# Substitutions in a nanobody against a four-helix bundle copper-binding protein

The starting design was a 120-residue nanobody (VHH) that sat with all three CDRs against a four-helix bundle copper-binding protein from Verrucomicrobiota. All structures and binding outcomes here came from computation, and none was measured.

Target sequence: MWPPKFSDCIEACNTARRRCERLVTTALAQPDVNVVAATIAIARDCSRIATLTTQLLERGSKYAYPLCDLCAHACEELAKACDKHADIEAFSRCGEACRKCAQECGKLAKMKKPAKR

Starting nanobody: QVQLQESGGGLVQAGGSLRLSCAASGSFSLIHNMDWDRQAPGKQRELVATILLFGTIDYADSVKGRFTISRDNAKNTVYLQMNSLKPEDTAVYYCNAIDLITFDTAEEYWGQGTQVTVSS

Structure prediction before any mutation:
Amino acid sequence: MWPPKFSDCIEACNTARRRCERLVTTALAQPDVNVVAATIAIARDCSRIATLTTQLLERGSKYAYPLCDLCAHACEELAKACDKHADIEAFSRCGEACRKCAQECGKLAKMKKPAKR
Amino acid sequence: QVQLQESGGGLVQAGGSLRLSCAASGSFSLIHNMDWDRQAPGKQRELVATILLFGTIDYADSVKGRFTISRDNAKNTVYLQMNSLKPEDTAVYYCNAIDLITFDTAEEYWGQGTQVTVSS
């Protein structure tokens, strides 16, 4: 019954992490890095937050639930930033992965634990 | 043990506004979920709005665009700004909090409720 299934959330976080790393590599190769610098910064944060989220879920930490909430927020911010450069495939793919990650993390974060009876 | 205390209810004319407050006090581990629920006479209690520790928010469809939930984590207090009030918003409004004890366990707390009455 509890804890909720979280394998989909872990998979979504791992995909988002990989797409963030690809985004950073692609962004650093752009002719004018300054145009994408803000998106690089958000992607680096999201990569780390997503990684920590999977670790806390796997370790069974009570802090996993608030961290999923934070992860969903960070991924939504990155997805919006990615939309500004959607003509670049790595940004479009990262945005898509971040939306899925935000959806899965948000579901897990919002679940109310049933009171034990 | 956590205690929740609501305030801010009252009588208001349709179209008016009220702001509810709910402060959590006592001994707690990690309060993650804070909600406002309401129960009108003869009806089931329903979720009105929820807010999580880091700011994820959801609203019932019936209050979207009119109600705003917010949270002050330093004060462990949740607020509900209720604008454009309608007679159908008349209910007792309850504060709810989920205190996470472990990955597997949590404790749920309810306030005593505050009456909101909207006259036509």

Residues are numbered sequentially along each chain, without an antibody numbering scheme.

In CDR1, S29 hydrogen-bonded to target K62, while L30 and H32 covered the helical stretch from K62 to P66. In CDR2, L52, L53 and F54 lay across target P66, D69, A109 and K110, and D58 formed a salt bridge with K110. Binder D35, N96 and I98 surrounded target K112. CDR3 placed L100 against target Y65 and K113, and F103 among target P3, F6, G60, S61 and Y65.

Each variant was made from, and compared with, the best design up to that point, called the baseline.

## L100P + F103L + A106P

The variant L100P + F103L + A106P came out behind the starting design in the prediction. Both new CDR3 prolines touched target M111 and no longer packed on K113. L103 stayed against target F6, G60 and Y65, but kept only one of the three backbone hydrogen bonds made by F103. Binder D35 and N96 also lost their hold on target K112. Prolines restrict the backbone and may have reshaped the loop, though no single substitution could be blamed.

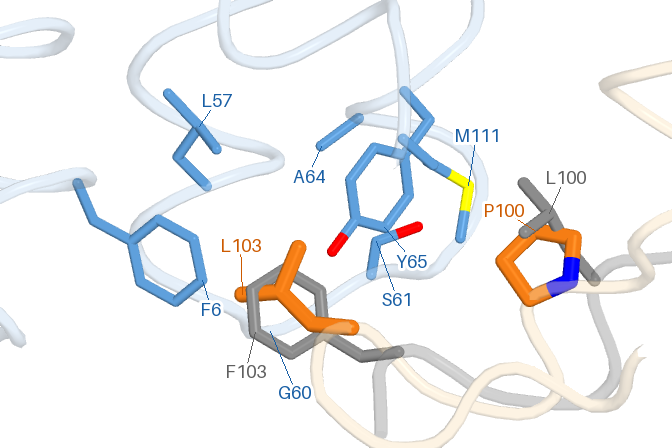
F103L and L100P near target F6, L57, G60, Y65 and M111, with old side chains in gray, new ones in orange and target residues in blue. Here and below, any dashes link polar atoms that lie close in one sampled model; the text counts only contacts that most of the models share.

## L100S

With L100S alone, the nanobody was far less likely to bind, by the model. Leucine had packed against target Y65 and K113, whereas serine only grazed K62, and binder A106 lost its contact with K113 as well. A small polar side chain probably could not cover the tyrosine ring and the aliphatic part of the lysine.

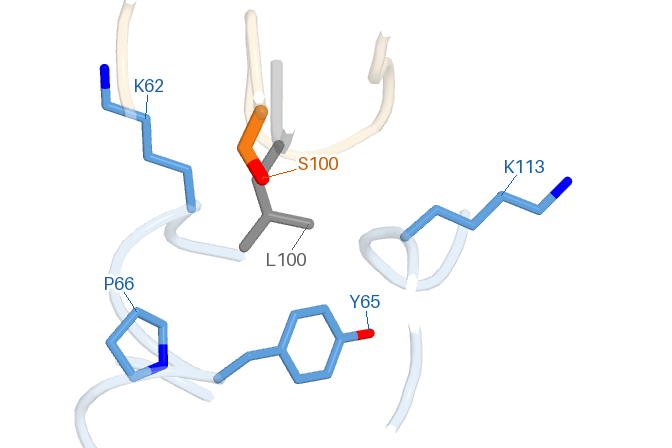
L100S with target K62, Y65, P66 and K113.

## L52I + L100V + D104E

Together, L52I + L100V + D104E scored below the baseline. In CDR2, isoleucine kept the leucine's contacts with target D69, A109 and K110. In CDR3, V100 retained target Y65 but exchanged K113 for K62 and M111, and E104 reached W2 and P3. Binder D35, N96 and I98 all lost target K112. Giving up that salt bridge, hydrogen bond and packing was a plausible cost, but the responsible substitution was unclear.

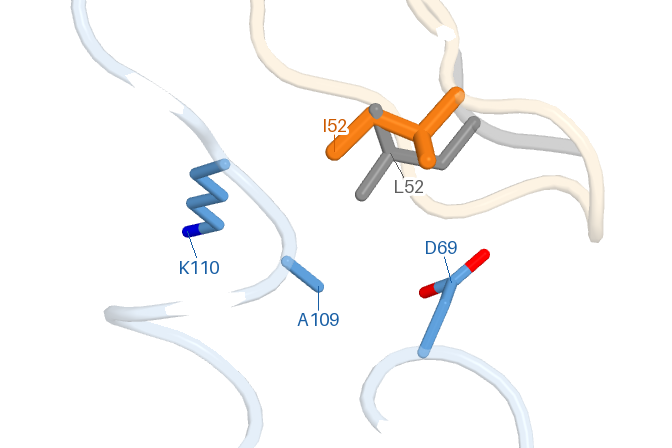
L52I with target D69, A109 and K110.

## D104E

On its own, D104E scored about level with the baseline and was not kept. Aspartate had only brushed target W2, P3 and K113. With the longer glutamate, the residue packed on P3 and made a backbone hydrogen bond to W2, but these contacts with the target's N-terminus brought no predicted gain. This suggested that the previous variant had suffered from its changes at position 52, position 100 or both.

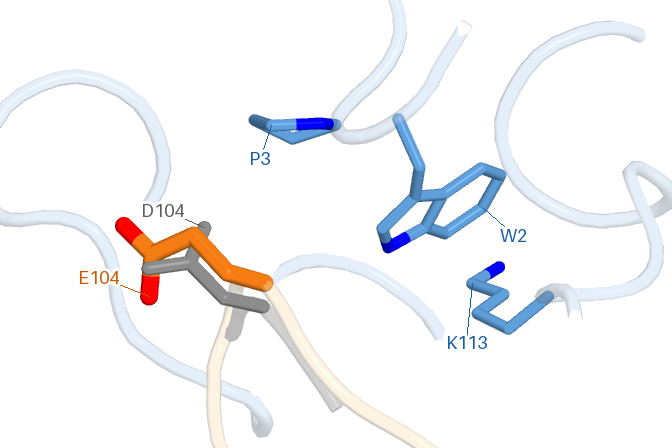
D104E with target W2, P3 and K113.

## L52Y + G55N + D104S

The combination L52Y + G55N + D104S fell far behind in the prediction. Of the three target residues that L52 had packed on, tyrosine kept only K110, and neither N55 nor S104 made more than glancing contact. The whole nanobody shifted, and D35, N96 and I98 again let go of target K112. The tyrosine ring may have been too bulky for its site, although replacing a flexible glycine could also have disturbed CDR2.

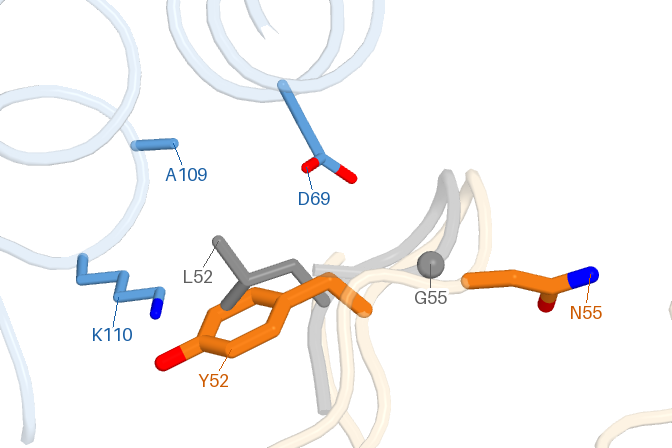
L52Y and G55N with target D69, A109 and K110.

## L100F

L100F made the nanobody more likely to bind, by the model, and this variant became the baseline. Phenylalanine kept the contact with target Y65 and packed on P114 in place of K113. A flat aromatic ring suits both tyrosine and proline, and it probably filled the space between the helix and the C-terminal tail better than leucine had.

Binder N33 gained a hydrogen bond to the backbone of target M111, and binder F103 and D104 picked up target R117, the latter through a salt bridge. A few contacts were lost, including the backbone hydrogen bond from binder F54 to target D69.

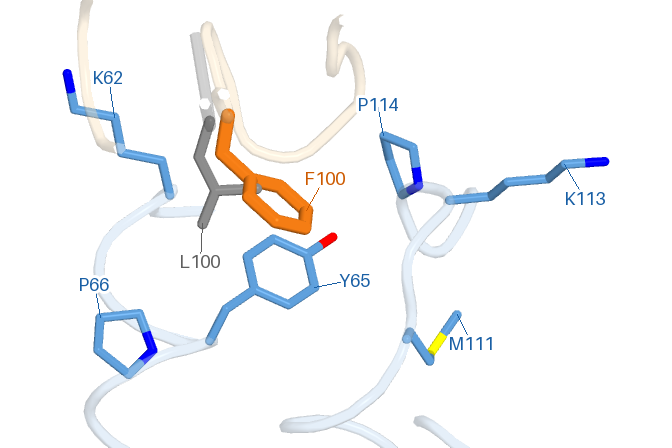
L100F with target Y65, K113, P114 and neighboring residues.

## F100T

F100T scored below the new baseline. Threonine barely reached target K62 and Y65, the packing on P114 disappeared, and binder N33 lost its hydrogen bond to target M111. Like the serine result, this pointed to a need for a large nonpolar side chain at position 100.

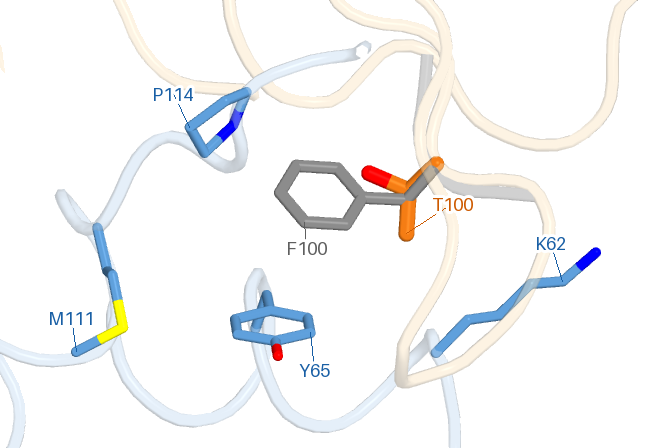
F100T with target K62, Y65, M111 and P114.

## L30P + L52Y + I98L

The model rated L30P + L52Y + I98L far less likely to bind than the baseline. L30 had covered target K62, Y63 and P66, but proline made no lasting contact, and neighboring S29 lost its hydrogen bond to K62. Y52 hydrogen-bonded to the backbone of target K110, while L98 packed on K113 instead of K112. The weakened CDR1 contact was a likely contributor, though all three sites had changed. Both variants with Y52 had fared badly, but neither tested it alone.

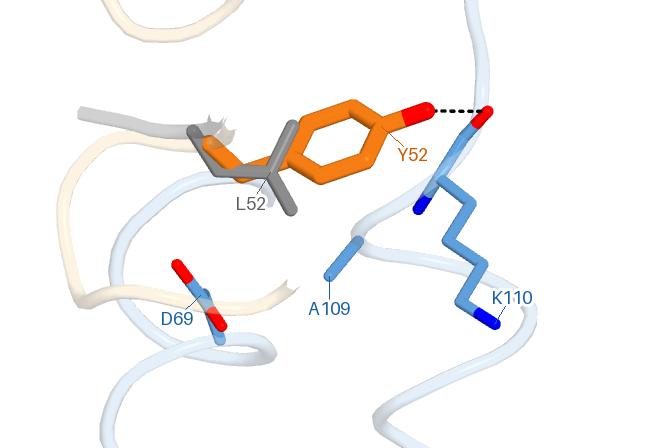
L52Y with target D69, A109 and K110.

## N33D + L53I + T105S

N33D + L53I + T105S was expected to hurt binding. N33 had hydrogen-bonded to the backbone of target M111, and aspartate, which lacks the amide's hydrogen-bond donor, made no persistent contact despite the nearby lysines. I53 still packed on target P66, and position 105 remained peripheral. Binder F54 gained contacts with target D69 and H73, but CDR3 lost contacts with R117 and P114. The missing donor was one possible cause among several.

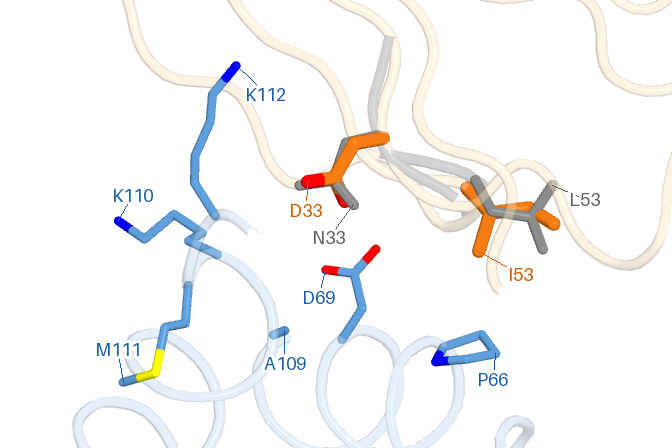
N33D and L53I with target P66, D69, K110, M111 and K112.

## T105Y

The prediction hardly moved with T105Y, and the baseline stayed as it was. Threonine and tyrosine both merely skimmed target P114. This CDR3 position apparently lay at the rim of the interface, where a larger ring found little to pack against.

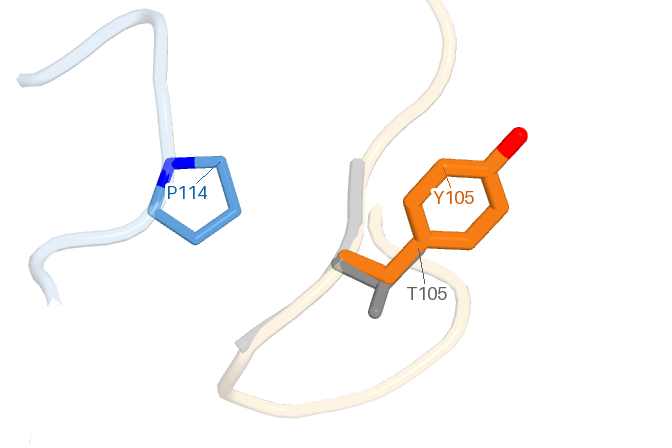
T105Y with target P114.

## F54L

F54L came out ahead in the prediction and was carried forward alongside L100F. Leucine packed on target P66 just as phenylalanine had, so the local contacts did not explain the gain. Farther away, binder F103 gained packing on target L57 and a backbone-to-backbone hydrogen bond with G60, while binder L52 lost target D69. The smaller CDR2 side chain may have let the nanobody settle in a way that suited CDR3.

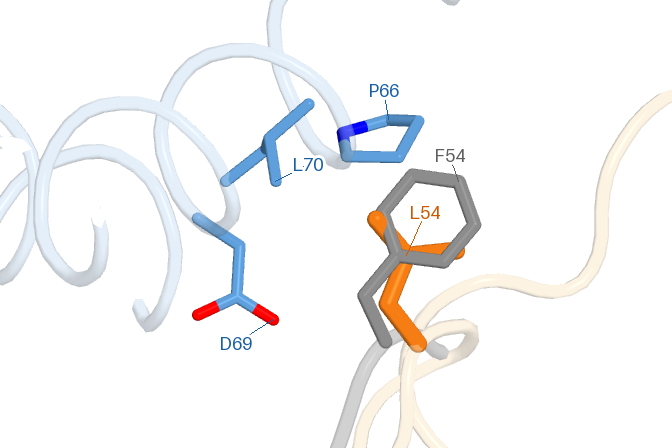
F54L with target P66, D69 and L70.

## L52V

Shortening the side chain with L52V left the design less likely to bind, by the model. Leucine had packed on target A109 and K110, whereas valine only brushed D69 and A109. It was still hydrophobic but, one carbon shorter, probably lacked the reach to pack on the helix.

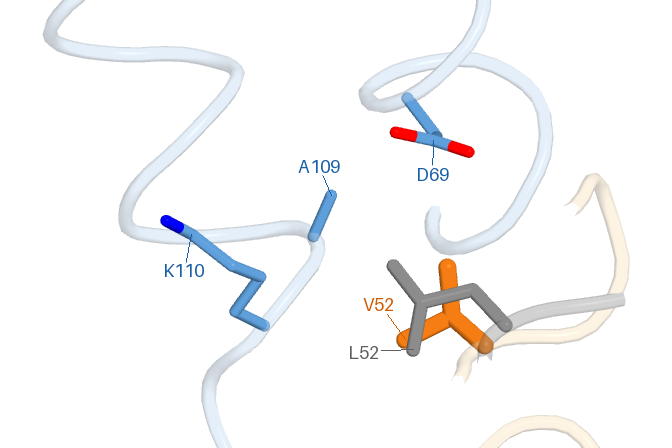
L52V with target D69, A109 and K110.

## F103V

F103V scored below the baseline. Phenylalanine had occupied a largely nonpolar site formed by target F6, L57, G60, A64, Y65 and L108. Valine preserved the backbone hydrogen bonds to G60 and Y65, but lost the packing on L57, A64 and L108. With the backbone still anchored, the loss most likely came from underfilling the site.

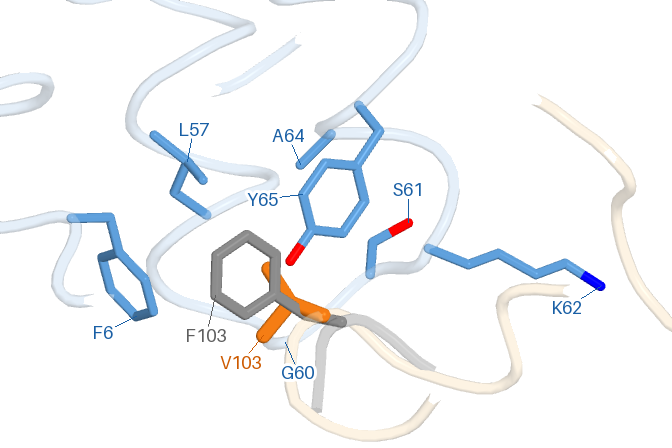
F103V with target F6, L57, G60, A64 and Y65.

## S29D + F103L + D104E

S29D + F103L + D104E came out roughly even with the baseline and was not adopted. D29 turned a hydrogen bond with target K62 into a salt bridge. E104 formed another with target R117, at a position that had no stable contact in this baseline. L103 lost target A64 and L108 but, unlike valine, still reached L57. The salt bridges may have been worth little because exposed charges are already well solvated, or gains and losses may have cancelled.

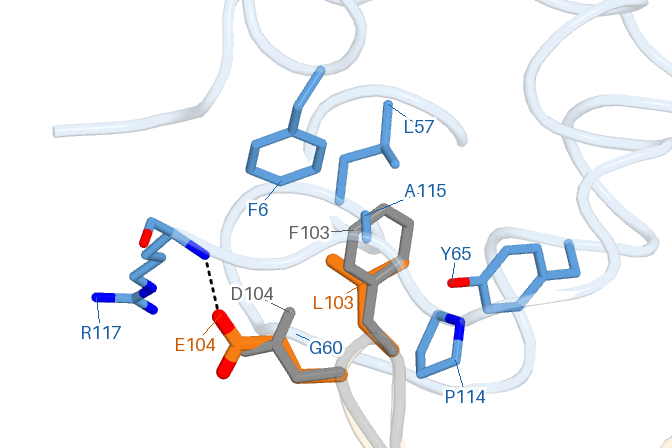
F103L and D104E with target F6, L57, G60, Y65, A115 and R117.

## L52P

L52P was expected to hurt binding severely. Proline gave up the packing on target A109 and K110 and only grazed D69. The nanobody moved on the target, losing the hydrogen bond from its H32 to target A109, the salt bridge from its D35 to K112, and the packing of its L53 on P66. Proline probably both removed a supporting side chain and distorted CDR2.

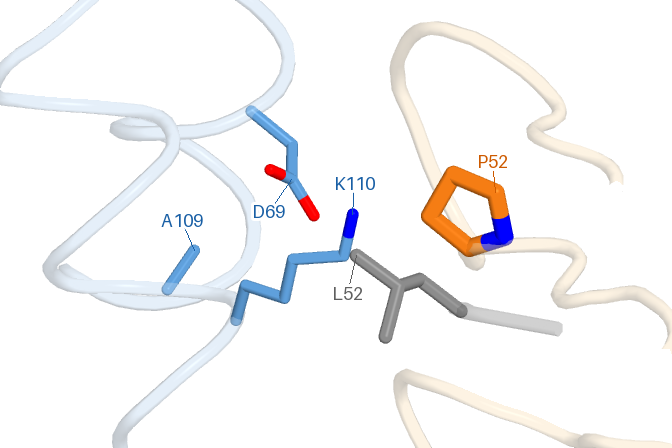
L52P with target D69, A109 and K110.

## N33L + F103L + D104E

N33L + F103L + D104E scored above the baseline and replaced it. In that baseline N33 only lightly touched target K110, M111 and K112, whereas leucine packed on both lysines, presumably along their aliphatic stems. L103 held target F6, L57, G60 and Y65, and both it and E104 packed on W2. Binder N96 regained its hydrogen bond to target K112, and binder F100 its packing on P114.

The same two CDR3 substitutions had given no net change when combined with S29D. That made N33L the likeliest source of the gain, although it was never tested alone.

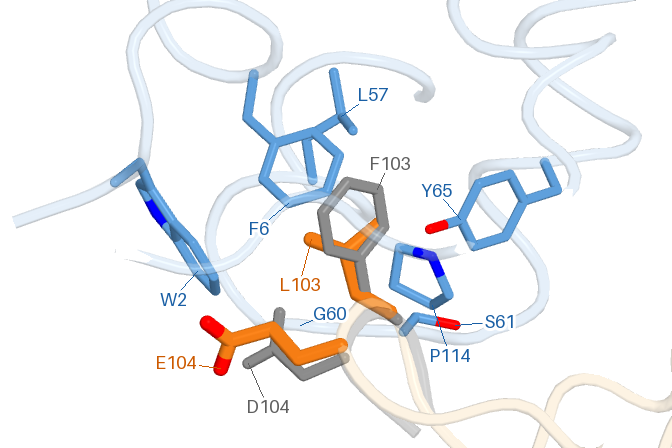
F103L and D104E with target W2, F6, L57, G60 and Y65.

## L33F + N96G + I98T

With L33F + N96G + I98T, the design came out behind in the prediction. F33 kept both target lysines and added M111, but G96 could no longer hydrogen-bond to K112, and T98 scarcely touched it. The extra packing at position 33 apparently did not make up for losing two partners of K112, though the phenylalanine's own effect remained unknown.

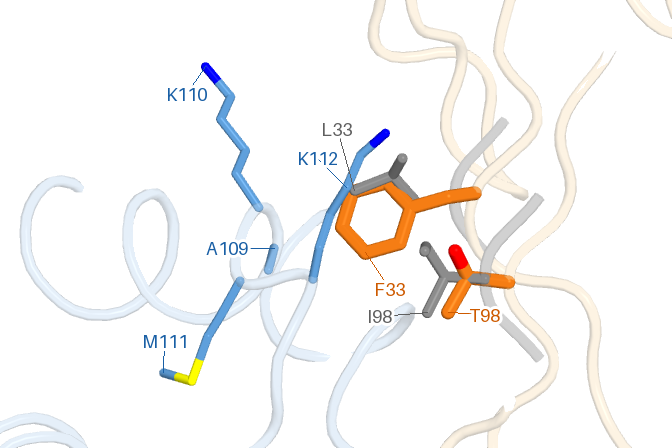
L33F and I98T with target A109, K110, M111 and K112.

## The final design

The best design carried N33L + F54L + L100F + F103L + D104E. By the model it was far more likely to bind than the starting nanobody, and its interface was predicted with confidence.

Final nanobody: QVQLQESGGGLVQAGGSLRLSCAASGSFSLIHLMDWDRQAPGKQRELVATILLLGTIDYADSVKGRFTISRDNAKNTVYLQMNSLKPEDTAVYYCNAIDFITLETAEEYWGQGTQVTVSS

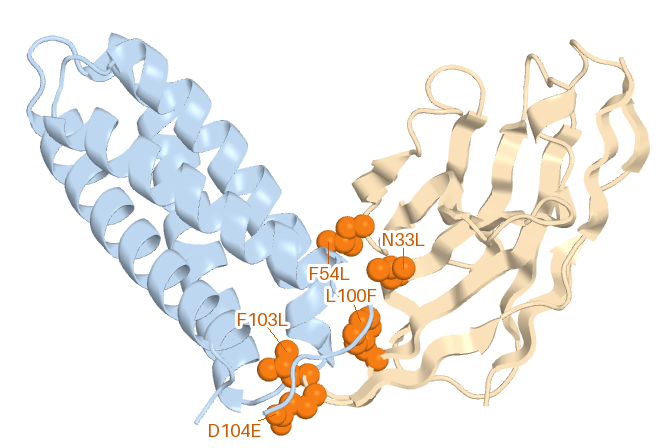
The whole final complex, with the target in pale blue, the binder in pale orange and the side chains that differ from the start as orange spheres.

## What this target wants from a binder

The predictions favored nonpolar side chains of the right size around target Y65 and P66. Binder position 100 did best with phenylalanine against Y65 and P114. Position 103 suited phenylalanine or leucine, long enough to reach target L57, with its backbone bonded to G60 and Y65. Leucine was preferred to phenylalanine at 54, and the leucines at 30 and 53 completed the cover over P66. At 52, beside target A109, no variant improved on leucine.

Around target K110 and K112, the favored arrangement paired polar heads and packed nonpolar stems. Binder D58 and D35 supplied the salt bridges and N96 a hydrogen bond, while L33 and I98 lay against the lysines.

The predictions argued against small polar residues at 100, valine at 52 or 103, and proline at 52. With less certainty, they also argued against tyrosine at 52, proline at 30 and changes that released target K112. Extra contacts or bulk at the rim, as with D104E or T105Y alone, brought no predicted benefit.